Side-chain swaps in a minibinder against arginine-tRNA ligase

The starting design is a 63-residue minibinder that lays two helices against a mostly helical surface of arginine-tRNA ligase from Thermoprotei, whose sequence here may be a single domain. All structures and outcomes below are predicted by a model, and none comes from experiment.

Target: MRGRSVLRRAREAGLEPRLDCLHRLGGEEKPLVLMTGRFPDVVAKAADELRPDLVASYLNFLAQEFNKYYDSVRIILEDEELACARLAVVKAVATVLRNGLGLLGIVPPEKM

Starting design: QREEFREKAKEYARKVKRIKRRVKEEVGEVLKKKKKKKDDEDEEEEELIELIYYVYLALQLAQ

The two are predicted to dock like this:
Amino acid sequence: MRGRSVLRRAREAGLEPRLDCLHRLGGEEKPLVLMTGRFPDVVAKAADELRPDLVASYLNFLAQEFNKYYDSVRIILEDEELACARLAVVKAVATVLRNGLGLLGIVPPEKM
Amino acid sequence: QREEFREKAKEYARKVKRIKRRVKEEVGEVLKKKKKKKDDEDEEEEELIELIYYVYLALQLAQ
């Protein structure tokens, strides 16, 4: 929810997630991005053990980590490269959350 | 429900394996070429490359 809202507002301000800005990622992004990167391994383990609860638990932790990040940084800001890098992180998290809910059979709200 | 989850999760895992290798090669080659021009902080550079890799991979798996 919050990730989609900031992505829409950024687009209205002429900013978008950009892969060529990712060199600007730093310590503020590290905990969230590392957590995001665990998703494929969590899914593989959950499938091997037939434990969809592992995916649900992970998504809850990822959402909490995202909220911490969102509350601690500015995402839409004057430094456009940093803003575009942070927007790419937001979009990456939103993508993982959506994919994870899809695996659990949960249809996320569709607001674009 | 449990059978549907396992099938979806296995399909997702196969897709990740194919994309992961491609993304790692693409990110690694581009950043290594840039790194050869200025190579001054190897540990921090490797951490940055890892962060870039995870963001890029997640975006390639978008629905």

On the binder's first helix, Phe5 sits among target Ala46, Pro52, Val55, Leu103 and Leu104. Lys8 hydrogen-bonds to the backbone of target Gly102, Tyr12 lies against target Phe39, Val43 and Asn99, and Val16 meets target Pro40.

On the second helix, Leu48, Leu51, Ile52, Tyr54 and Val55 cover a largely nonpolar patch around target Leu22, Leu25, Val33 and Leu34, while Glu47 forms a salt bridge with target Lys30. Further along, Ala58 and Leu59 rest on target Ala92, and the backbone of Leu61 hydrogen-bonds to target Asn99. Every swap is in the binder, and each mutant is compared with the parent sequence, meaning the best design so far.

The binder with Lys34Leu/Leu51Met should bind more avidly than the parent sequence. Lys34 has no steady partner, whereas leucine there reaches target His23. Met51 keeps target Leu25, Lys30 and Val33 and trades target Leu34 for Gly26. Either the added nonpolar contact or methionine's flexibility may help, and both swaps are carried forward.

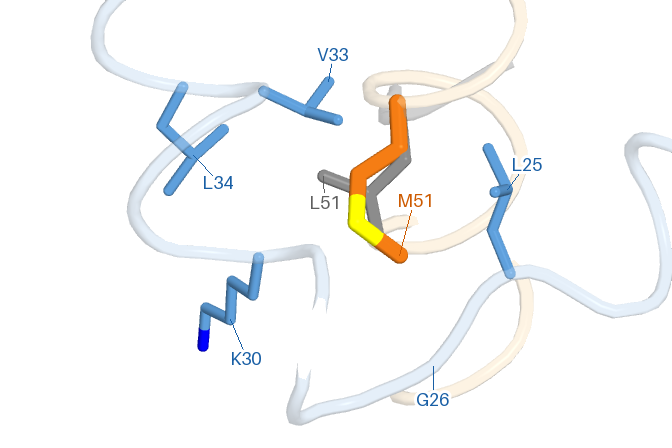
Leu51Met beside target Leu25, Gly26, Lys30, Val33 and Leu34, with the old side chain gray, the new one orange and the target blue. Each close-up shows one of several predicted models, with close polar atoms joined by dashes; the text counts only contacts that most of the models share.

Under Leu59Asp/Leu61Gln, predicted affinity goes down sharply. Asp59 leaves target Lys91 and Ala92 to hydrogen-bond with Thr95, and position 61 loses its backbone bond to target Asn99. The binder shifts, with its Glu44 replacing Glu47 opposite target Lys30. The new polar contact seems a poor exchange for leucine's packing.

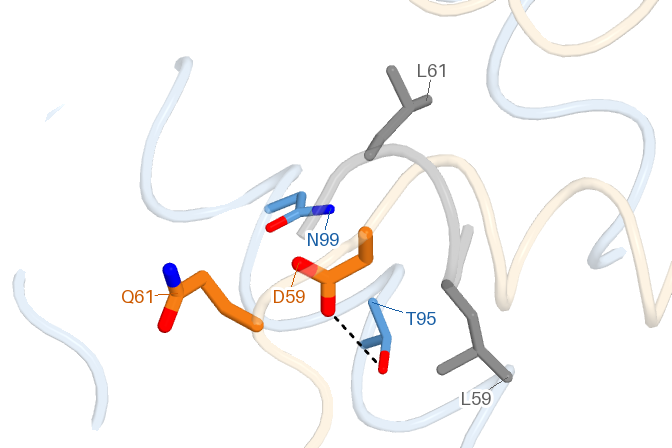
Leu59Asp/Leu61Gln near target Thr95 and Asn99, with the old binder laid onto the new pose.

Given Ile52Trp/Val55Ile/Leu59Tyr, the mutant is expected to fall far short of the parent sequence in binding. Trp52 adds a hydrogen bond to the backbone of target Leu22 and touches target His23, which binder Leu48 gives up. Ile55 loses target Ala88, and Tyr59 moves off target Ala92 toward Leu19 and Ala88. Three larger side chains may be too much for this closely fitted face.

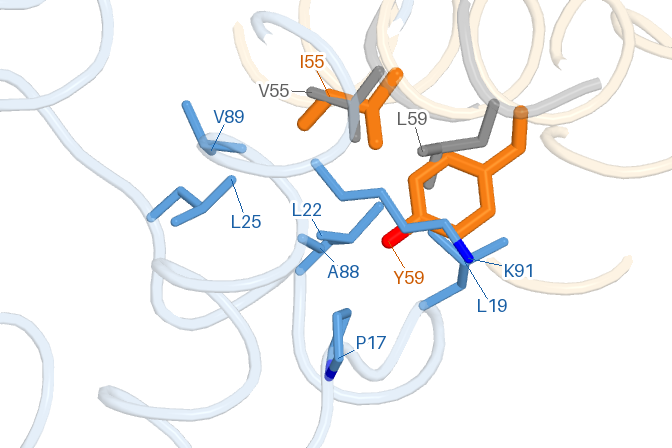
Val55Ile/Leu59Tyr among target Leu19, Leu22, Ala88 and Lys91.

Arg2Leu/Leu59Tyr is predicted to weaken the interaction. In the parent sequence, Arg2 touches target Leu50 and Pro52 and hydrogen-bonds to the Leu50 backbone; leucine keeps only the proline contact. Tyr59 again leaves target Ala92, and the bond from Leu61 to target Asn99 disappears. Either swap could account for the drop.

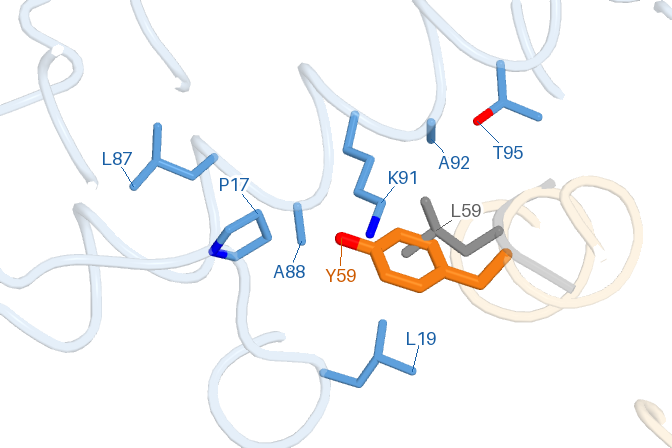
Leu59Tyr beside target Leu19, Ala88, Lys91 and Ala92.

The Tyr12Gln/Leu48His mutant should bind much less avidly than the parent sequence. Gln12 keeps target Val43 and picks up Leu103, but loses Phe39 and Asn99. His48 hydrogen-bonds to the backbone of target Leu25, where leucine lies against both His23 and Leu25. Thinner nonpolar packing on both helices is a plausible cause.

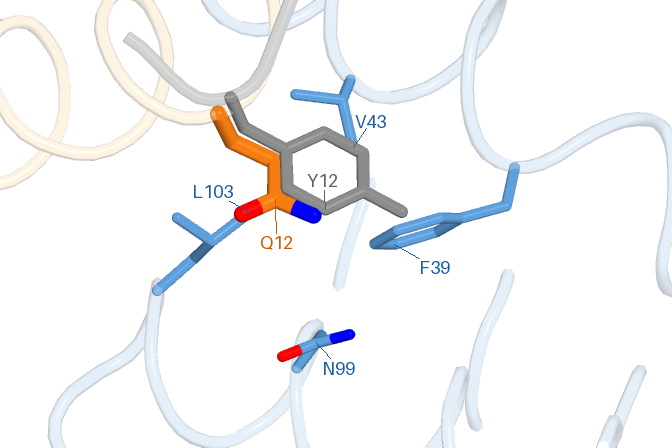
Tyr12Gln with target Phe39, Val43, Asn99 and Leu103.

With Tyr12Arg/Ala58Lys, computed affinity falls steeply. The mutant has no reliable placement on the target, so its contacts cannot be read. In the parent sequence, Ala58 sits against target Ala92, where a long, charged lysine probably lacks room. Arginine may also be a poor match for target Phe39 and Val43.

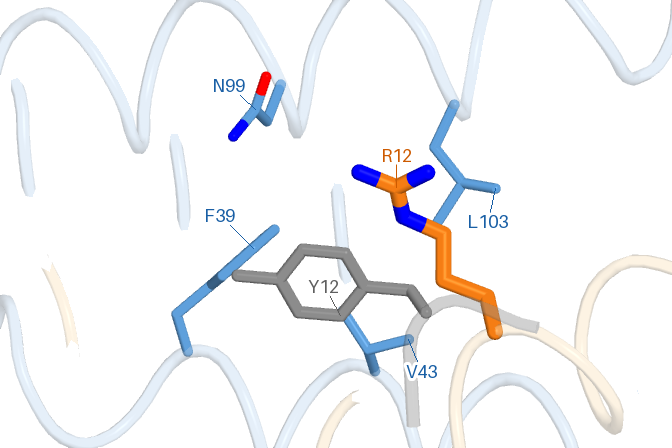
Tyr12Arg with target Phe39, Val43, Asn99 and Leu103.

Tyr12Thr/Met51Thr/Tyr54Gln is expected to leave binding far below that of the parent sequence. Thr12 only grazes target Phe39 and Leu103, and neither Thr51 nor Gln54 holds a steady contact. Binder Leu48 and Val55 also lose target Leu25 and Val33, respectively. These smaller, polar side chains apparently leave the nonpolar surface poorly covered.

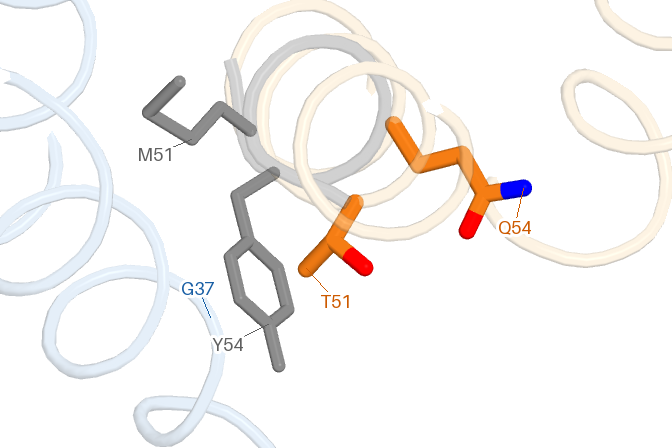
Met51Thr/Tyr54Gln near target Gly37, with the old binder laid onto the new pose.

The thing to know about Leu61Arg/Gln63His is that it greatly weakens the modelled interaction. In the parent sequence, both positions hydrogen-bond to target Asn99, Leu61 through its backbone. Disturbing that attachment may be costly, but the mutant yields no trustworthy pose in which to check.

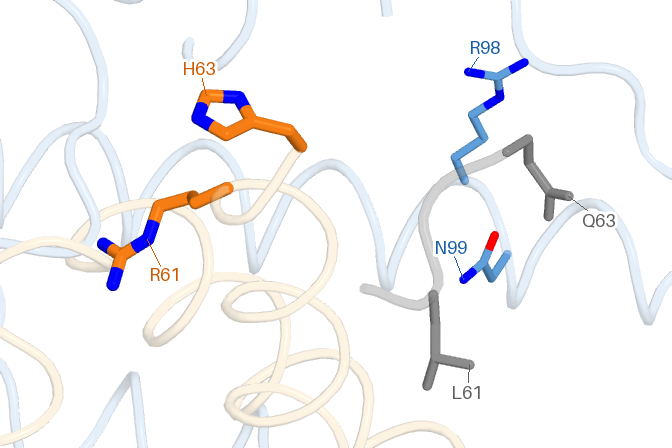
Leu61Arg/Gln63His near target Arg98 and Asn99, with the mutant laid onto the earlier design's pose.

The binder with Leu59Ile/Gln60Asn should bind about as avidly as the parent sequence. Ile59 retains target Lys91 and Ala92 and adds Ala88, while position 60 has no steady partner before or after. An aliphatic side chain of the same size seems to do the same job. The swaps are not kept.

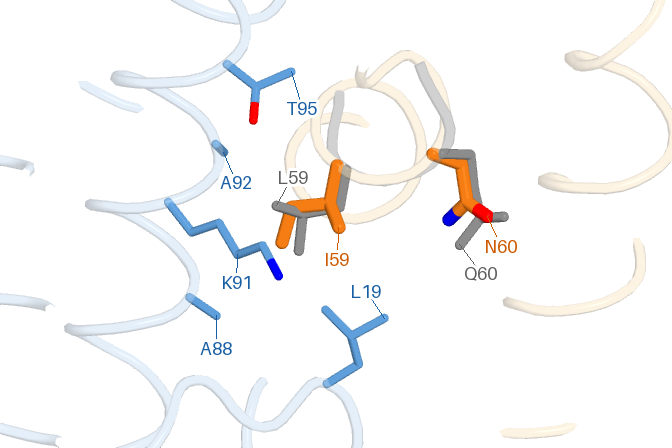
Leu59Ile/Gln60Asn near target Ala88, Lys91 and Ala92.

Under Glu3Tyr/Tyr12Ser, predicted affinity goes down. Position 3 makes no lasting contact in either form. Ser12 only brushes target Phe39, Val43 and Leu103, and Leu61 loses its bond to target Asn99 while gaining contact with Phe39. Serine is probably too short to fill the space that tyrosine occupies.

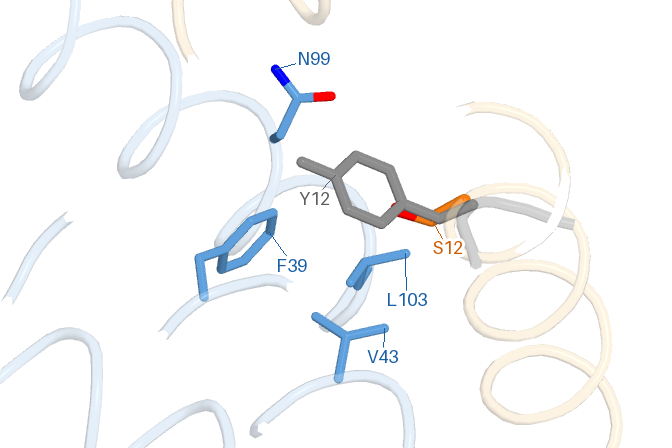
Tyr12Ser with target Phe39, Val43, Asn99 and Leu103.

Given Arg2Leu/Phe5Ala, the mutant is expected to bind far more weakly than the parent sequence. Leu2 has no steady partner, and Ala5 lies outside the phenylalanine's pocket, just skimming target Ile106, Val107 and Pro108. Binder Lys8 also loses target Gly102 and Leu103. Removing the ring likely unseats this end of the helix, despite a new salt bridge from Lys20 to target Asp41.

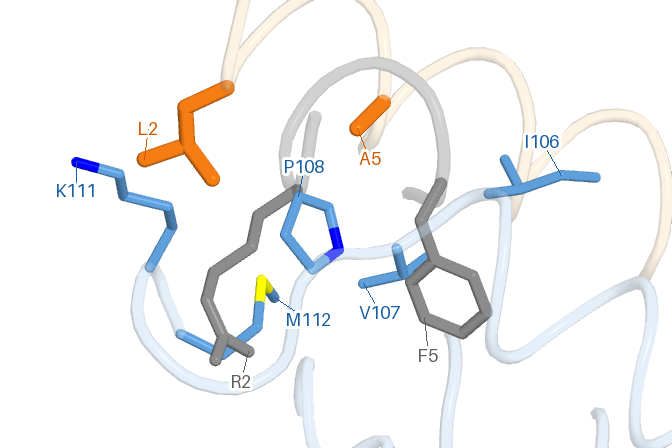
Arg2Leu/Phe5Ala near target Ile106, Val107 and Pro108, with the old binder laid onto the new pose.

Tyr12Met/Leu59Val/Ala62Val weakens the predicted interaction. Met12 and Val59 keep the partners of the residues they replace, and Val62 makes fuller contact with target Thr95. Leu61 gains target Phe39 but loses its backbone bond to Asn99. Apart from that bond, the contacts offer little explanation.

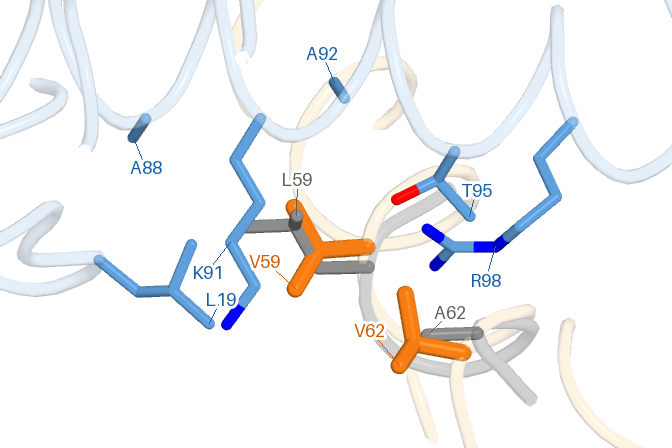
Leu59Val/Ala62Val beside target Lys91, Ala92 and Thr95.

The binder with Leu31Arg/Tyr56Arg should hold the target more tightly than the parent sequence does. Position 31 has no steady contact either way, Arg56 lies against target Leu19 as tyrosine does, and binder Leu34 loses target His23. These contacts do not explain the gain, though arginine may suit exposed helical positions. Both swaps enter the parent sequence.

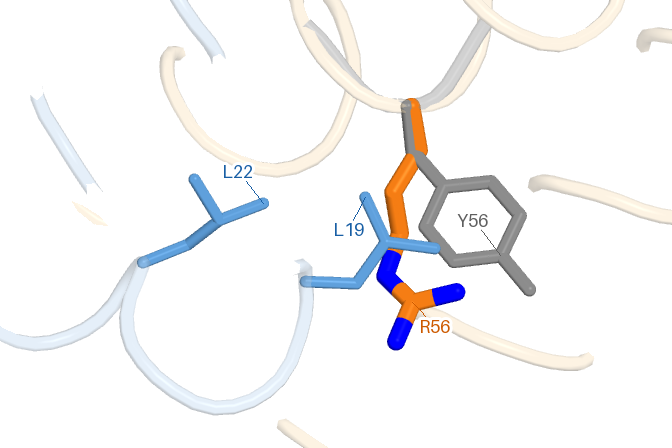
Tyr56Arg beside target Leu19 and Leu22.

With Phe5Trp/Leu57Phe/Leu59Glu, computed affinity drops a long way. Trp5 reaches target Ala47, Leu50 and Arg51 and hydrogen-bonds to the Leu103 backbone, but gives up target Val55 and Leu104. Phe57 settles on target Pro40, while Glu59 leaves target Lys91 and Ala92 for Leu19. A poorer pocket fit at position 5 or the charge at 59 may outweigh the added contacts.

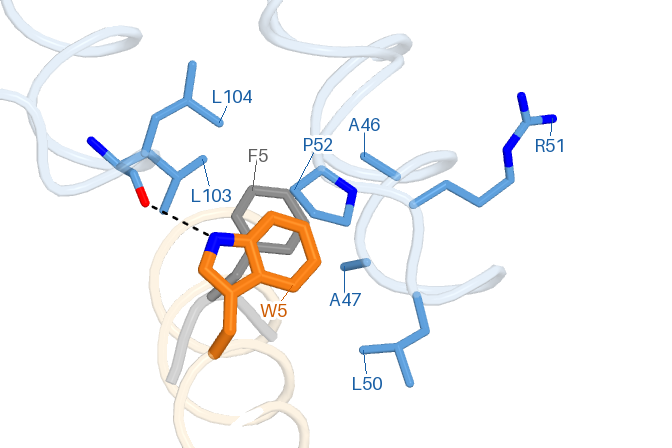
Phe5Trp among target Ala46, Ala47, Leu50, Arg51, Pro52 and Leu103.

Given Val16Ile/Glu50Arg, the mutant is expected to roughly equal the parent sequence in binding. Ile16 meets target Pro40 just as valine does, and Arg50 has only a faint version of glutamate's contact with target Leu34. Tyr12 gains a hydrogen bond to target Asn99 but loses Val43. These small changes may cancel, and neither swap is adopted here.

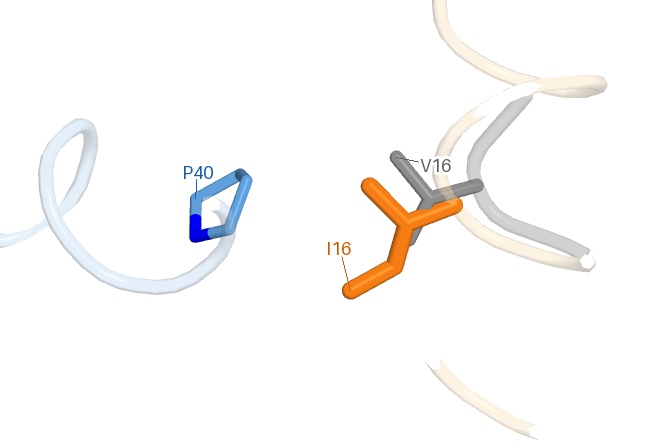
Val16Ile beside target Pro40.

Phe5Met/Val55Ile/Leu59Arg is predicted to weaken the interaction severely. No dependable pose emerges, so any explanation rests on the old contacts. Met5 takes the ring out of its pocket, Ile55 adds bulk against target Leu22, Val33 and Ala88, and Arg59 brings positive charge close to target Lys91. Any of these could contribute.

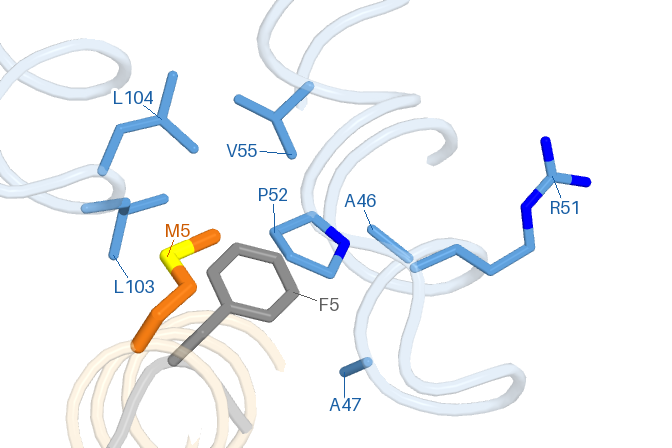
Phe5Met with target Ala46, Pro52, Val55, Leu103 and Leu104.

The binder with Tyr12Glu/Val16Ile/Lys20Gln should bind more avidly than the parent sequence. Glu12 keeps target Phe39, Val43 and Asn99, adds Leu103 and hydrogen-bonds to Asn99. Ile16 now spans target Phe39, Pro40 and Val43, and Gln20 grazes Pro40 where lysine has no steady contact. Isoleucine may cover surface vacated by the tyrosine ring while glutamate supplies the polar bond, although no swap can be credited alone. All three are kept.

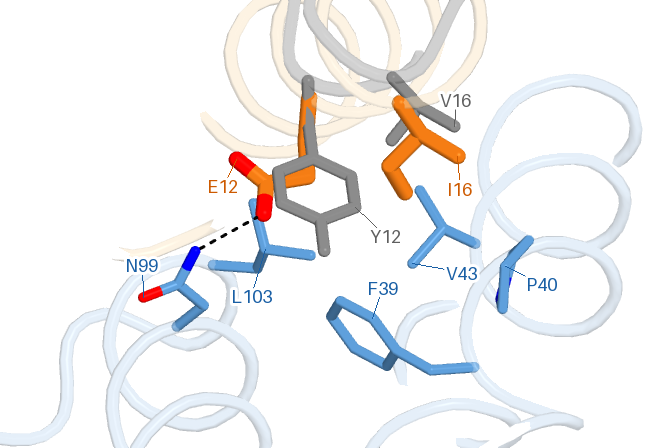
Tyr12Glu/Val16Ile among target Phe39, Pro40, Val43, Asn99 and Leu103.

The best design overall carries Tyr12Glu/Val16Ile/Lys20Gln/Leu31Arg/Lys34Leu/Leu51Met/Tyr56Arg. It is predicted to bind far better than the starting design, and its interface is modelled with confidence.

Final design: QREEFREKAKEEARKIKRIQRRVKEEVGEVRKKLKKKKDDEDEEEEELIEMIYYVRLALQLAQ

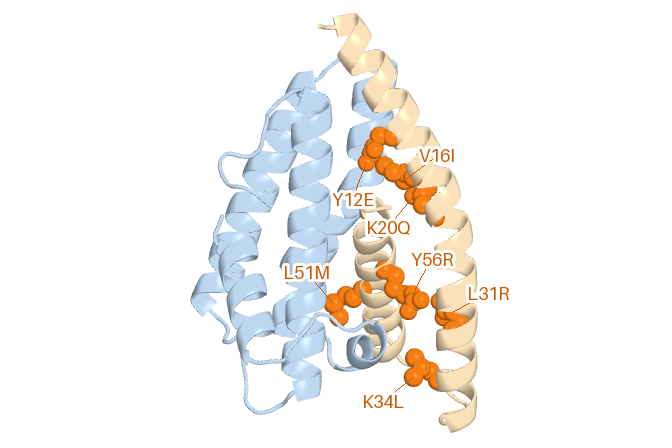
The whole final complex, with the target pale blue, the binder pale orange and the side chains that differ from the start as orange spheres.

The predictions favor two helices with closely fitted nonpolar faces and a few polar anchors, though each preference is inferred from swaps made in groups. On the binder's first helix, they favor Phe5 in the pocket around target Ala46, Pro52 and Leu103, flanked by Arg2 and Lys8. Position 12 does best as glutamate bonded to target Asn99, in the company of Ile16 and Gln20. Tyrosine also serves there, whereas mutants with glutamine, arginine, threonine, serine or methionine all fare worse.

On the second helix, the predictions favor Leu48, Met51, Ile52, Tyr54 and Val55 over the patch around target Leu22, Leu25 and Val33, with Glu47 facing target Lys30 and Arg56 beside target Leu19. They also favor a small Ala58 and leucine or isoleucine at 59 against target Ala92, and an intact backbone bond from Leu61 to target Asn99. The changes to avoid are replacing Phe5, putting charge at 58, 59 or 61, enlarging 52, 55 and 59 together, and trading the packing at 48, 51 and 54 for polar side chains.